Changing a two-helix minibinder against a tetratricopeptide repeat protein

The target is a tetratricopeptide repeat protein from Triparma laevis, or possibly one domain of it. Its site is a mostly helical surface, which the 67-residue binder meets with both of its own helices.

Target sequence: MPPVVEKKARGKKKQKKMKKNDPKKLEILDACAALGAACKMVRDWDDVDVVTLGMLSSLGRSLRGNGEYEEATKVHERCLAGRMKVLREDHEDRLATLNNLGVVYDDLNNYEKALELNNIAIVYKCLKNYGKAEELYERALEGYEGPLGKDNKKTKDCAFNFKHCLKATGNEERLVALTTAYPWLNDDK

Starting binder: MSLKEVEKALKIAAELMEIVIELAKNTTSPESKRKLMKALAKLIDIYDELQKAYKEFEKEEGGKKEE

Co-folded model of the target and the binder:
Amino acid sequence: MPPVVEKKARGKKKQKKMKKNDPKKLEILDACAALGAACKMVRDWDDVDVVTLGMLSSLGRSLRGNGEYEEATKVHERCLAGRMKVLREDHEDRLATLNNLGVVYDDLNNYEKALELNNIAIVYKCLKNYGKAEELYERALEGYEGPLGKDNKKTKDCAFNFKHCLKATGNEERLVALTTAYPWLNDDK
Amino acid sequence: MSLKEVEKALKIAAELMEIVIELAKNTTSPESKRKLMKALAKLIDIYDELQKAYKEFEKEEGGKKEE
């Protein structure tokens, strides 16, 4: 009987996180900080030509895809400033830069609004005003989902607290909707 | 840090290396070129470090099922 290949089954990943003081995590954090410094250096470099501006535009999109919204904003702003000097207002690359900035501004703004709403919701939850808290958690959750995604810790913590408030108010229809969108909430009670 | 997060960092590091090379091609200042070449050497080291981390995460994910 041939051995069953214990598949590298997709879905059975147990451990993706490193502990805070893990020496390997510290090395990766140092590498990421060095990438940040390199980003700043190339972003701030004087006398870039149109080819380099295209590369900065690509970098800005990659930074957004990695969740680095503040840095992506700065890179796109630099790209726009350079393109404004050499391209007409209606040039497709200049318009694309404006569109990229709009998307990243929306991500950053939505994140900042969600953070504020989440903090206020925590206060109402502590005061046992679960109706107010659930309203604010819902809005915060919507604001986190775009910029951070459903798997981010802030998004998950918000969803968990929202669930708590929905249970406290007996809002069963929304509780079902929430646990459908975030199935892991059913696993942890 | 996840495998996908390390993969994205590798992409950003590669893009930064290409930008530094382009800047070095365009500068006429020997001082600027030395600065850019030093930055490039550091980015190469960062890339190698992140590749090692990527391989470690791949091995850990493959081995975690036995625990």

The site runs from target Lys24 to Asn66 and includes a loop bearing Trp45, Val48 and Asp49. All structures and binding outcomes here are computed, and none has been measured. Each mutant changes the binder and is compared with the working design, meaning the best one so far.

1. Under Ile19 to Pro and Leu43 to Ala, the predicted affinity falls sharply. Ile19, in the first helix, rests against target Val42, Met55 and Leu59, while Leu43, in the second, covers target Ala38. The mutant cannot be placed reliably on the target. Proline tends to break helices and alanine offers little hydrophobic surface, so either change could be responsible. Neither is kept.

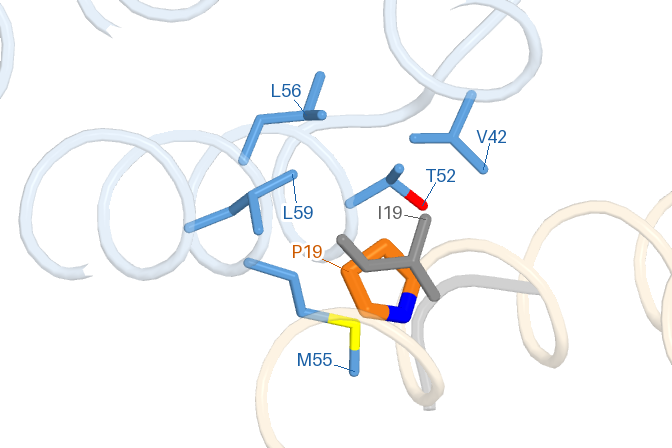
Ile19 to Pro, laid onto the earlier pose near target Val42, Met55 and Leu59, with the old side chain gray, the new one orange and target residues blue. Each close-up shows one of several predicted models, with close polar atoms joined by dashes; the text goes by what most predictions agree on, which may be fewer bonds.

2. In the model, Leu16 to Thr renders the binder far less sticky toward the target. Leu16 reaches from the first helix into a hydrophobic patch formed by target Ala38, Cys39, Val42 and Leu59. With threonine, no trustworthy binding arrangement emerges. Being shorter, more polar and less suited to a helix, it probably cannot fill this patch. Leucine stays.

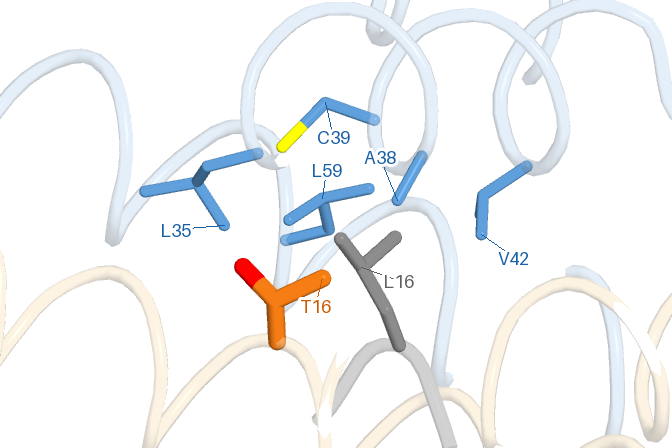
Leu16 to Thr, with target Ala38, Cys39, Val42 and Leu59.

3. Glu49 to Val is predicted to strengthen binding to the target. In the second helix, Glu49 lies against target Glu27, bringing like charges together. Valine still touches Glu27 and adds target Ile28 and Ala31. Trading repulsion for hydrophobic contact likely explains the gain, which comes even though binder Leu23 leaves target Val42 and binder Phe57 leaves target Ile28. Val49 enters the working design.

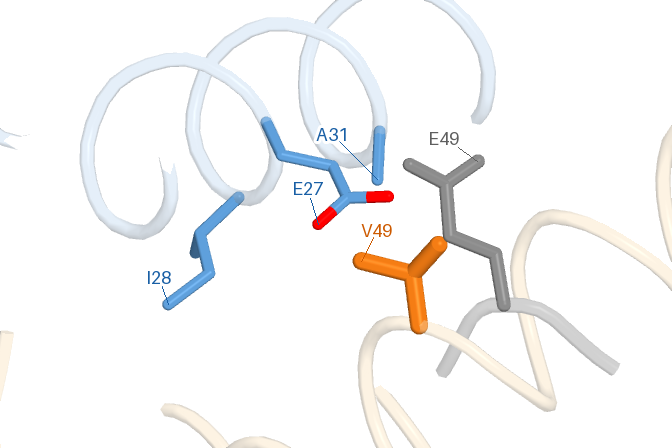
Glu49 to Val, with target Glu27, Ile28 and Ala31.

4. Following Ile12 to Ser, the binder is expected to hold the target less tightly. Ile12, in the first helix, nestles among target Leu35, Ser62, Leu63 and Asn66. Serine loses Ser62 and only grazes the rest. Binder Glu15 also loses its hydrogen bonds to target Ser58 and the Leu59 backbone, although binder Leu23 picks up target Thr52. A small polar side chain seems to leave this hollow underfilled, and isoleucine is retained.

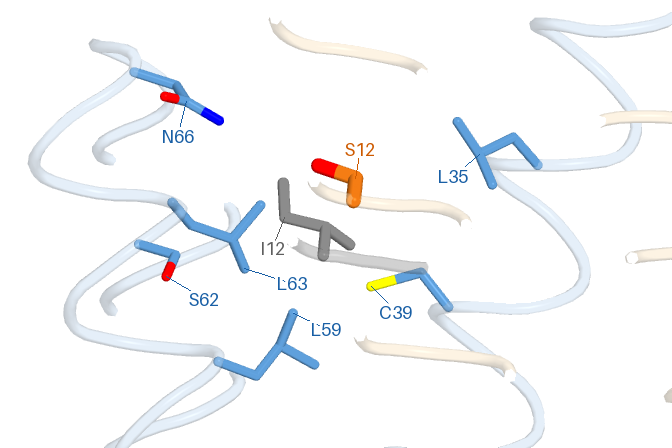
Ile12 to Ser, with target Leu35, Ser62, Leu63 and Asn66.

5. Next to the working design, the Leu43 to Phe mutant is predicted to bind much worse. The ring keeps leucine's contact with target Ala38 and adds target Met41, so the contacts alone do not explain the loss. A rigid aromatic group may sit awkwardly where the helices meet. Touching more of the target is no guarantee of a better fit, and Leu43 remains.

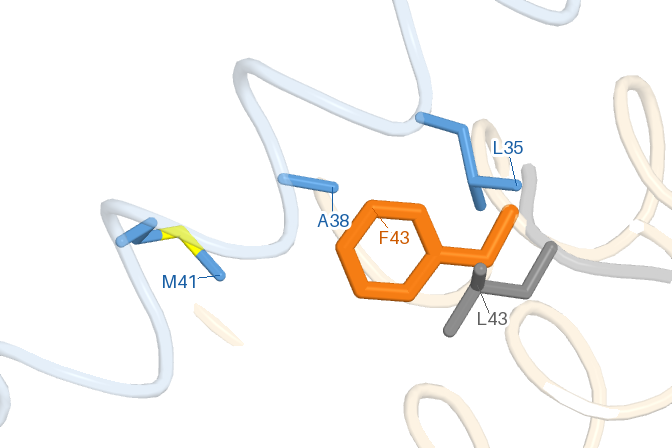
Leu43 to Phe, with target Leu35, Ala38 and Met41.

6. With Lys8 to Glu and Leu23 to Glu, the computed affinity drops steeply. Near one end of the first helix, Lys8 touches target Gly65 and Asn66 and donates a hydrogen bond to the Gly65 backbone. Near the other, Leu23 leans on target Trp45. The mutant has no dependable placement. Glutamate cannot supply that hydrogen bond, and at position 23 it would bring negative charge toward the target's aspartate-rich loop. Either could hurt, and both are discarded.

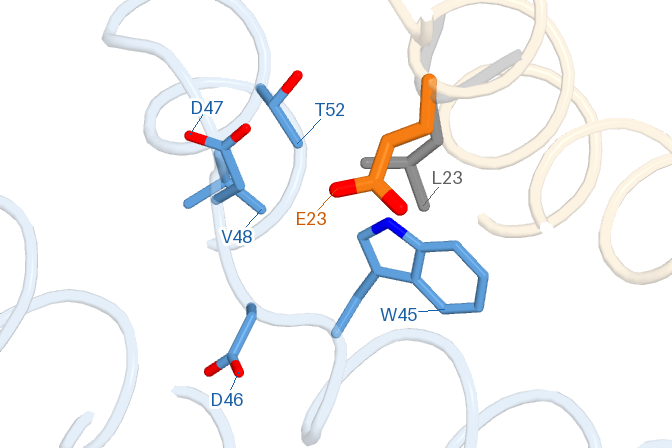
Leu23 to Glu, laid onto the earlier pose, with target Trp45, Asp46, Asp47 and Val48.

7. Together, Ile12 to Val and Leu36 to Met make the modelled binder much less sticky. Valine keeps target Leu35 but loses Ser62, Leu63 and Asn66. Methionine, in the second helix, meets target Trp45 just as leucine does. The lost reach at position 12 echoes the serine mutant, but this loss is larger, so methionine may contribute as well. The working design takes neither.

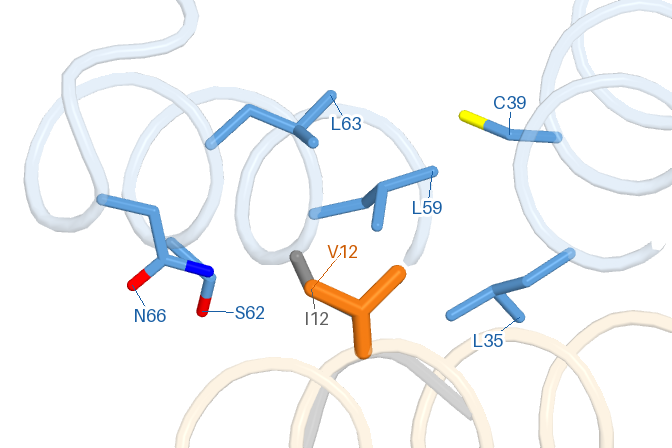
Ile12 to Val, with target Leu35, Ser62, Leu63 and Asn66.

8. Glu5 to Lys with Leu36 to Ile weakens predicted binding. Position 5, early in the first helix, only brushes target Asn66 with either charge, and position 36 stays against target Trp45. The contacts therefore offer no explanation. Isoleucine branches close to the backbone and may fit the helix or the tryptophan less well, but the charge reversal could also matter. Both changes are set aside.

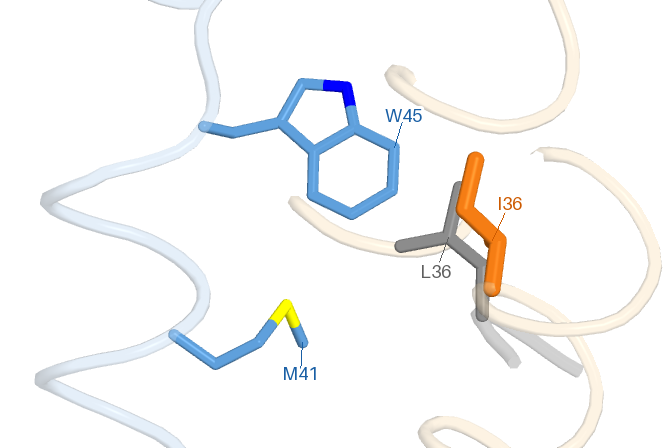
Leu36 to Ile, with target Met41 and Trp45.

9. After Ala9 to Arg and Ala14 to Asp, the binder is predicted to grip the target more tightly. Both sit in the first helix. Ala9 scarcely reaches target Leu35, whereas arginine lies against both Leu35 and Cys32, a reminder that its long stem can serve as hydrophobic surface. Position 14 has no lasting target contact before or after. Arginine is the more visible explanation, though it is not tested alone. Both changes are carried forward.

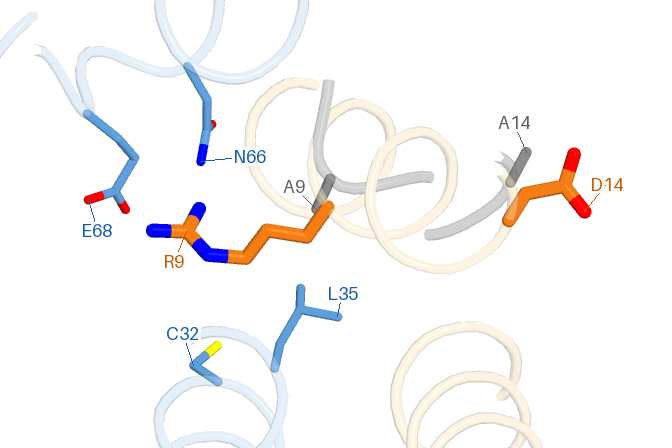
Ala9 to Arg and Ala14 to Asp, with target Cys32, Leu35, Asn66 and Glu68.

10. Compared with the working design, the mutant with Lys42 to Ser and Leu43 to Trp binds worse in the prediction. Serine gives up lysine's faint contact with target Ala34. Tryptophan spreads from target Ala38 onto Met41 and Val42, and the binder shifts on the target. As with phenylalanine, a ring at position 43 adds contacts without a benefit, perhaps by disturbing how the helices sit. The share due to serine is unknown, and neither change is kept.

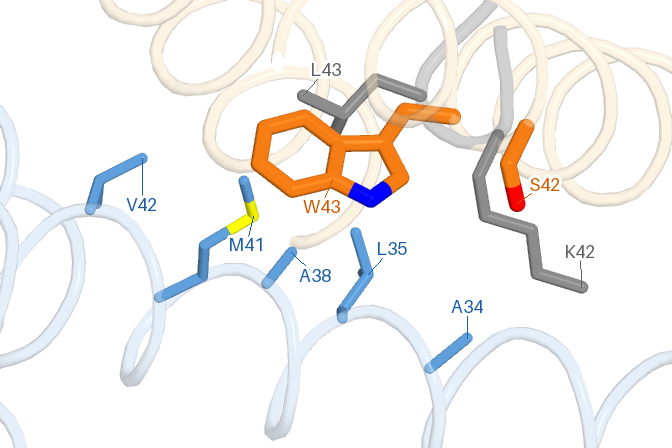
Lys42 to Ser and Leu43 to Trp, with target Ala34, Ala38, Met41 and Val42.

11. Under Lys65 to Arg, the predicted affinity hardly moves. This position lies in the binder's tail, beyond the second helix, and neither side chain makes a steady contact with the target. Exchanging one positive residue for another away from the interface would be expected to do little. Lysine stays.

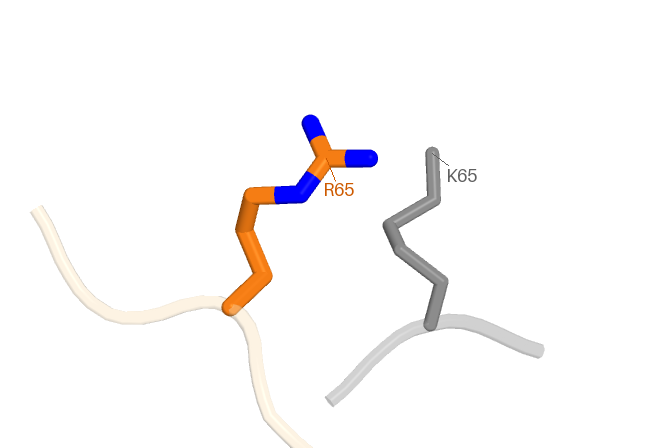
Lys65 to Arg, with the old binder laid onto the new pose and no target residue near enough to draw.

12. In the model, Ala39 to Tyr and Gly63 to Gln leave the binder about as sticky as before. Ala39, in the second helix, touches target Met41, and tyrosine extends to target Ala38 too. Binder Leu36 gains contact with Met41 as binder Lys35 loses it. Position 63, at the end of that helix, stays clear of the target. There appears to be room for a large residue at position 39, but the pair brings no clear gain and is not adopted.

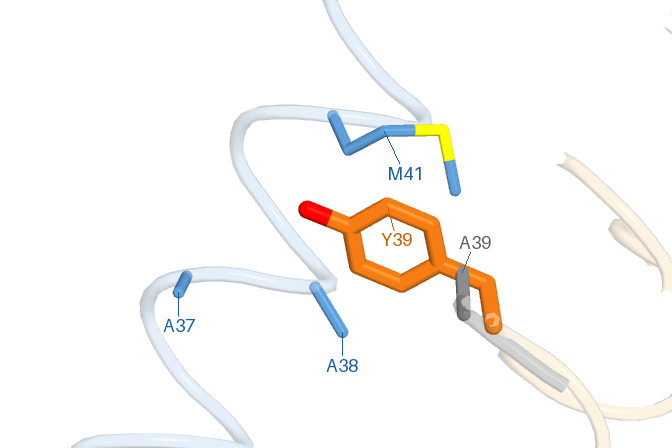
Ala39 to Tyr, with target Ala37, Ala38 and Met41.

13. Glu15 to Ile with Ala39 to Leu strengthens the computed binding. In the first helix, Glu15 forms hydrogen bonds with target Ser58, Ser62 and the Leu59 backbone, and isoleucine replaces them with hydrophobic contact to Leu59. Leu39 covers target Ala38 as well as Met41. The binder shifts, and its Lys35 leaves target Met41 and Trp45. Glutamate's hydrogen bonds may not have repaid the cost of taking a charge out of water. Tyrosine reached the same partners as Leu39 with no clear gain, but neither present change is isolated. Both join the working design.

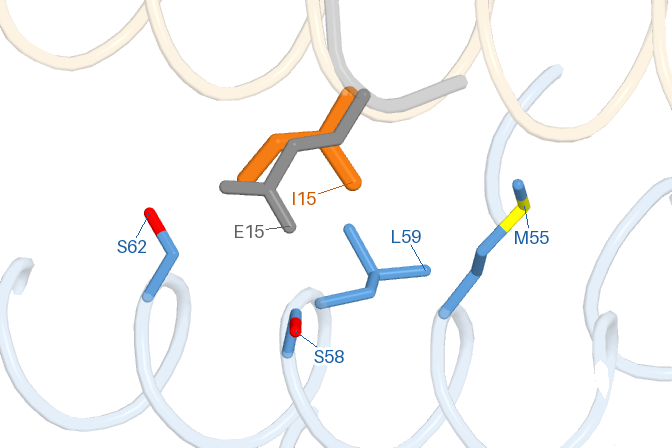
Glu15 to Ile, with target Met55, Ser58, Leu59 and Ser62.

14. Following Lys11 to Glu and Phe57 to Ala, the binder is expected to bind about as tightly as the working design. In the first helix, Lys11 now only skims target Ser62, and glutamate makes firmer contact. Position 57, in the second, has no steady target partner with either residue. Meanwhile binder Leu23 loses target Thr52, and binder Glu56 no longer rests against target Lys24. Small gains and losses may cancel, and the working design is unchanged.

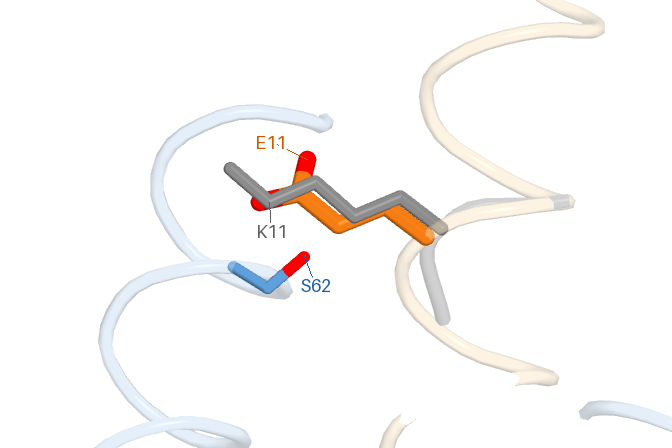
Lys11 to Glu, with target Ser62.

15. Beside the working design, the mutant with Lys8 to Phe and Arg9 to Ile is predicted to bind worse. Phenylalanine keeps lysine's contact with target Asn66 and adds Gly65, while isoleucine keeps target Cys32 but loses Leu35. Binder Ala13 picks up Leu35, but binder Met1 loses Cys32 and binder Leu16 loses target Ala38. The ring may suit this polar edge poorly, or the shorter residue at position 9 may loosen the fit. Neither is kept.

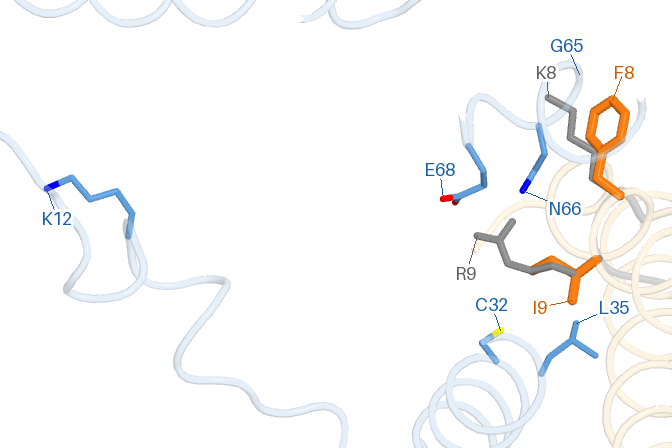
Lys8 to Phe and Arg9 to Ile, with target Cys32, Leu35, Gly65 and Asn66.

16. With Arg9 to Ile and Asn26 to Tyr, the predicted affinity stays about level. Ile9 again keeps only target Cys32, with the same knock-on effects at binder Met1, Ala13 and Leu16, and binder Ile12 also loses target Leu35. At the end of the first helix, Asn26 hydrogen bonds to target Asp49. Tyrosine instead lies along target Asp47, Val48 and Asp49, and binder Glu22 comes against Asp49 too. Either Ile9 costs little, pointing to Phe8 in the previous mutant, or tyrosine offsets its cost. The pair is not adopted.

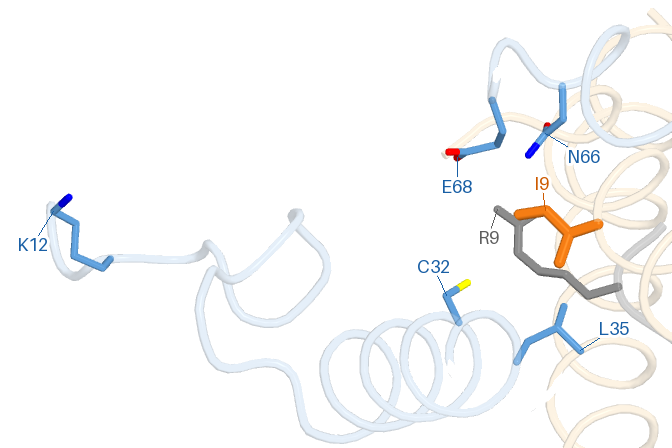
Arg9 to Ile, with target Cys32, Leu35, Asn66 and Glu68.

The best design overall is mutant 13, which carries Ala9 to Arg, Ala14 to Asp, Glu15 to Ile, Ala39 to Leu and Glu49 to Val. It is predicted to bind far better than the starting binder, and its interface is modelled with confidence.

Final binder: MSLKEVEKRLKIADILMEIVIELAKNTTSPESKRKLMKLLAKLIDIYDVLQKAYKEFEKEEGGKKEE

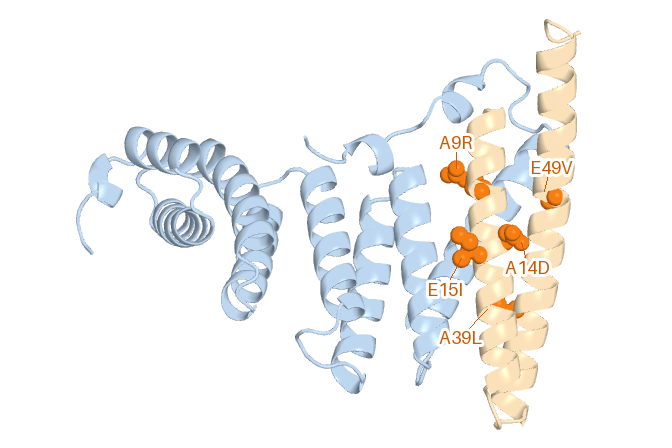
The final complex, with the target pale blue, the binder pale orange and the side chains that differ from the start as orange spheres.

Against this target, the predictions favor medium-sized aliphatic side chains along the hydrophobic stretch from target Leu35 to Leu63. Binder Ile12, Leu16 and Ile19 form the center of that contact, with Leu43 opposite target Ala38 and Leu23 and Leu36 against target Trp45. The evidence is firmest for positions 12, 16 and 43, each of which is changed alone.

Around this core, the predictions favor a small hydrophobic residue at binder position 49, facing target Glu27 and Ala31. On the evidence of paired changes, they also favor Ile15 over target Leu59, Leu39 over target Ala38 and Met41, and a long side chain such as Arg9 across target Cys32 and Leu35. Polar links persist at the edges, from binder Asn26 to target Asp49 and from binder Glu56 to target Lys24.

The predictions disfavor small or polar replacements at positions 12 and 16, aromatic rings at 43, and a negative charge facing target Glu27. Proline at 19 and glutamate at 8 or 23 also look risky, although each appears only alongside another change.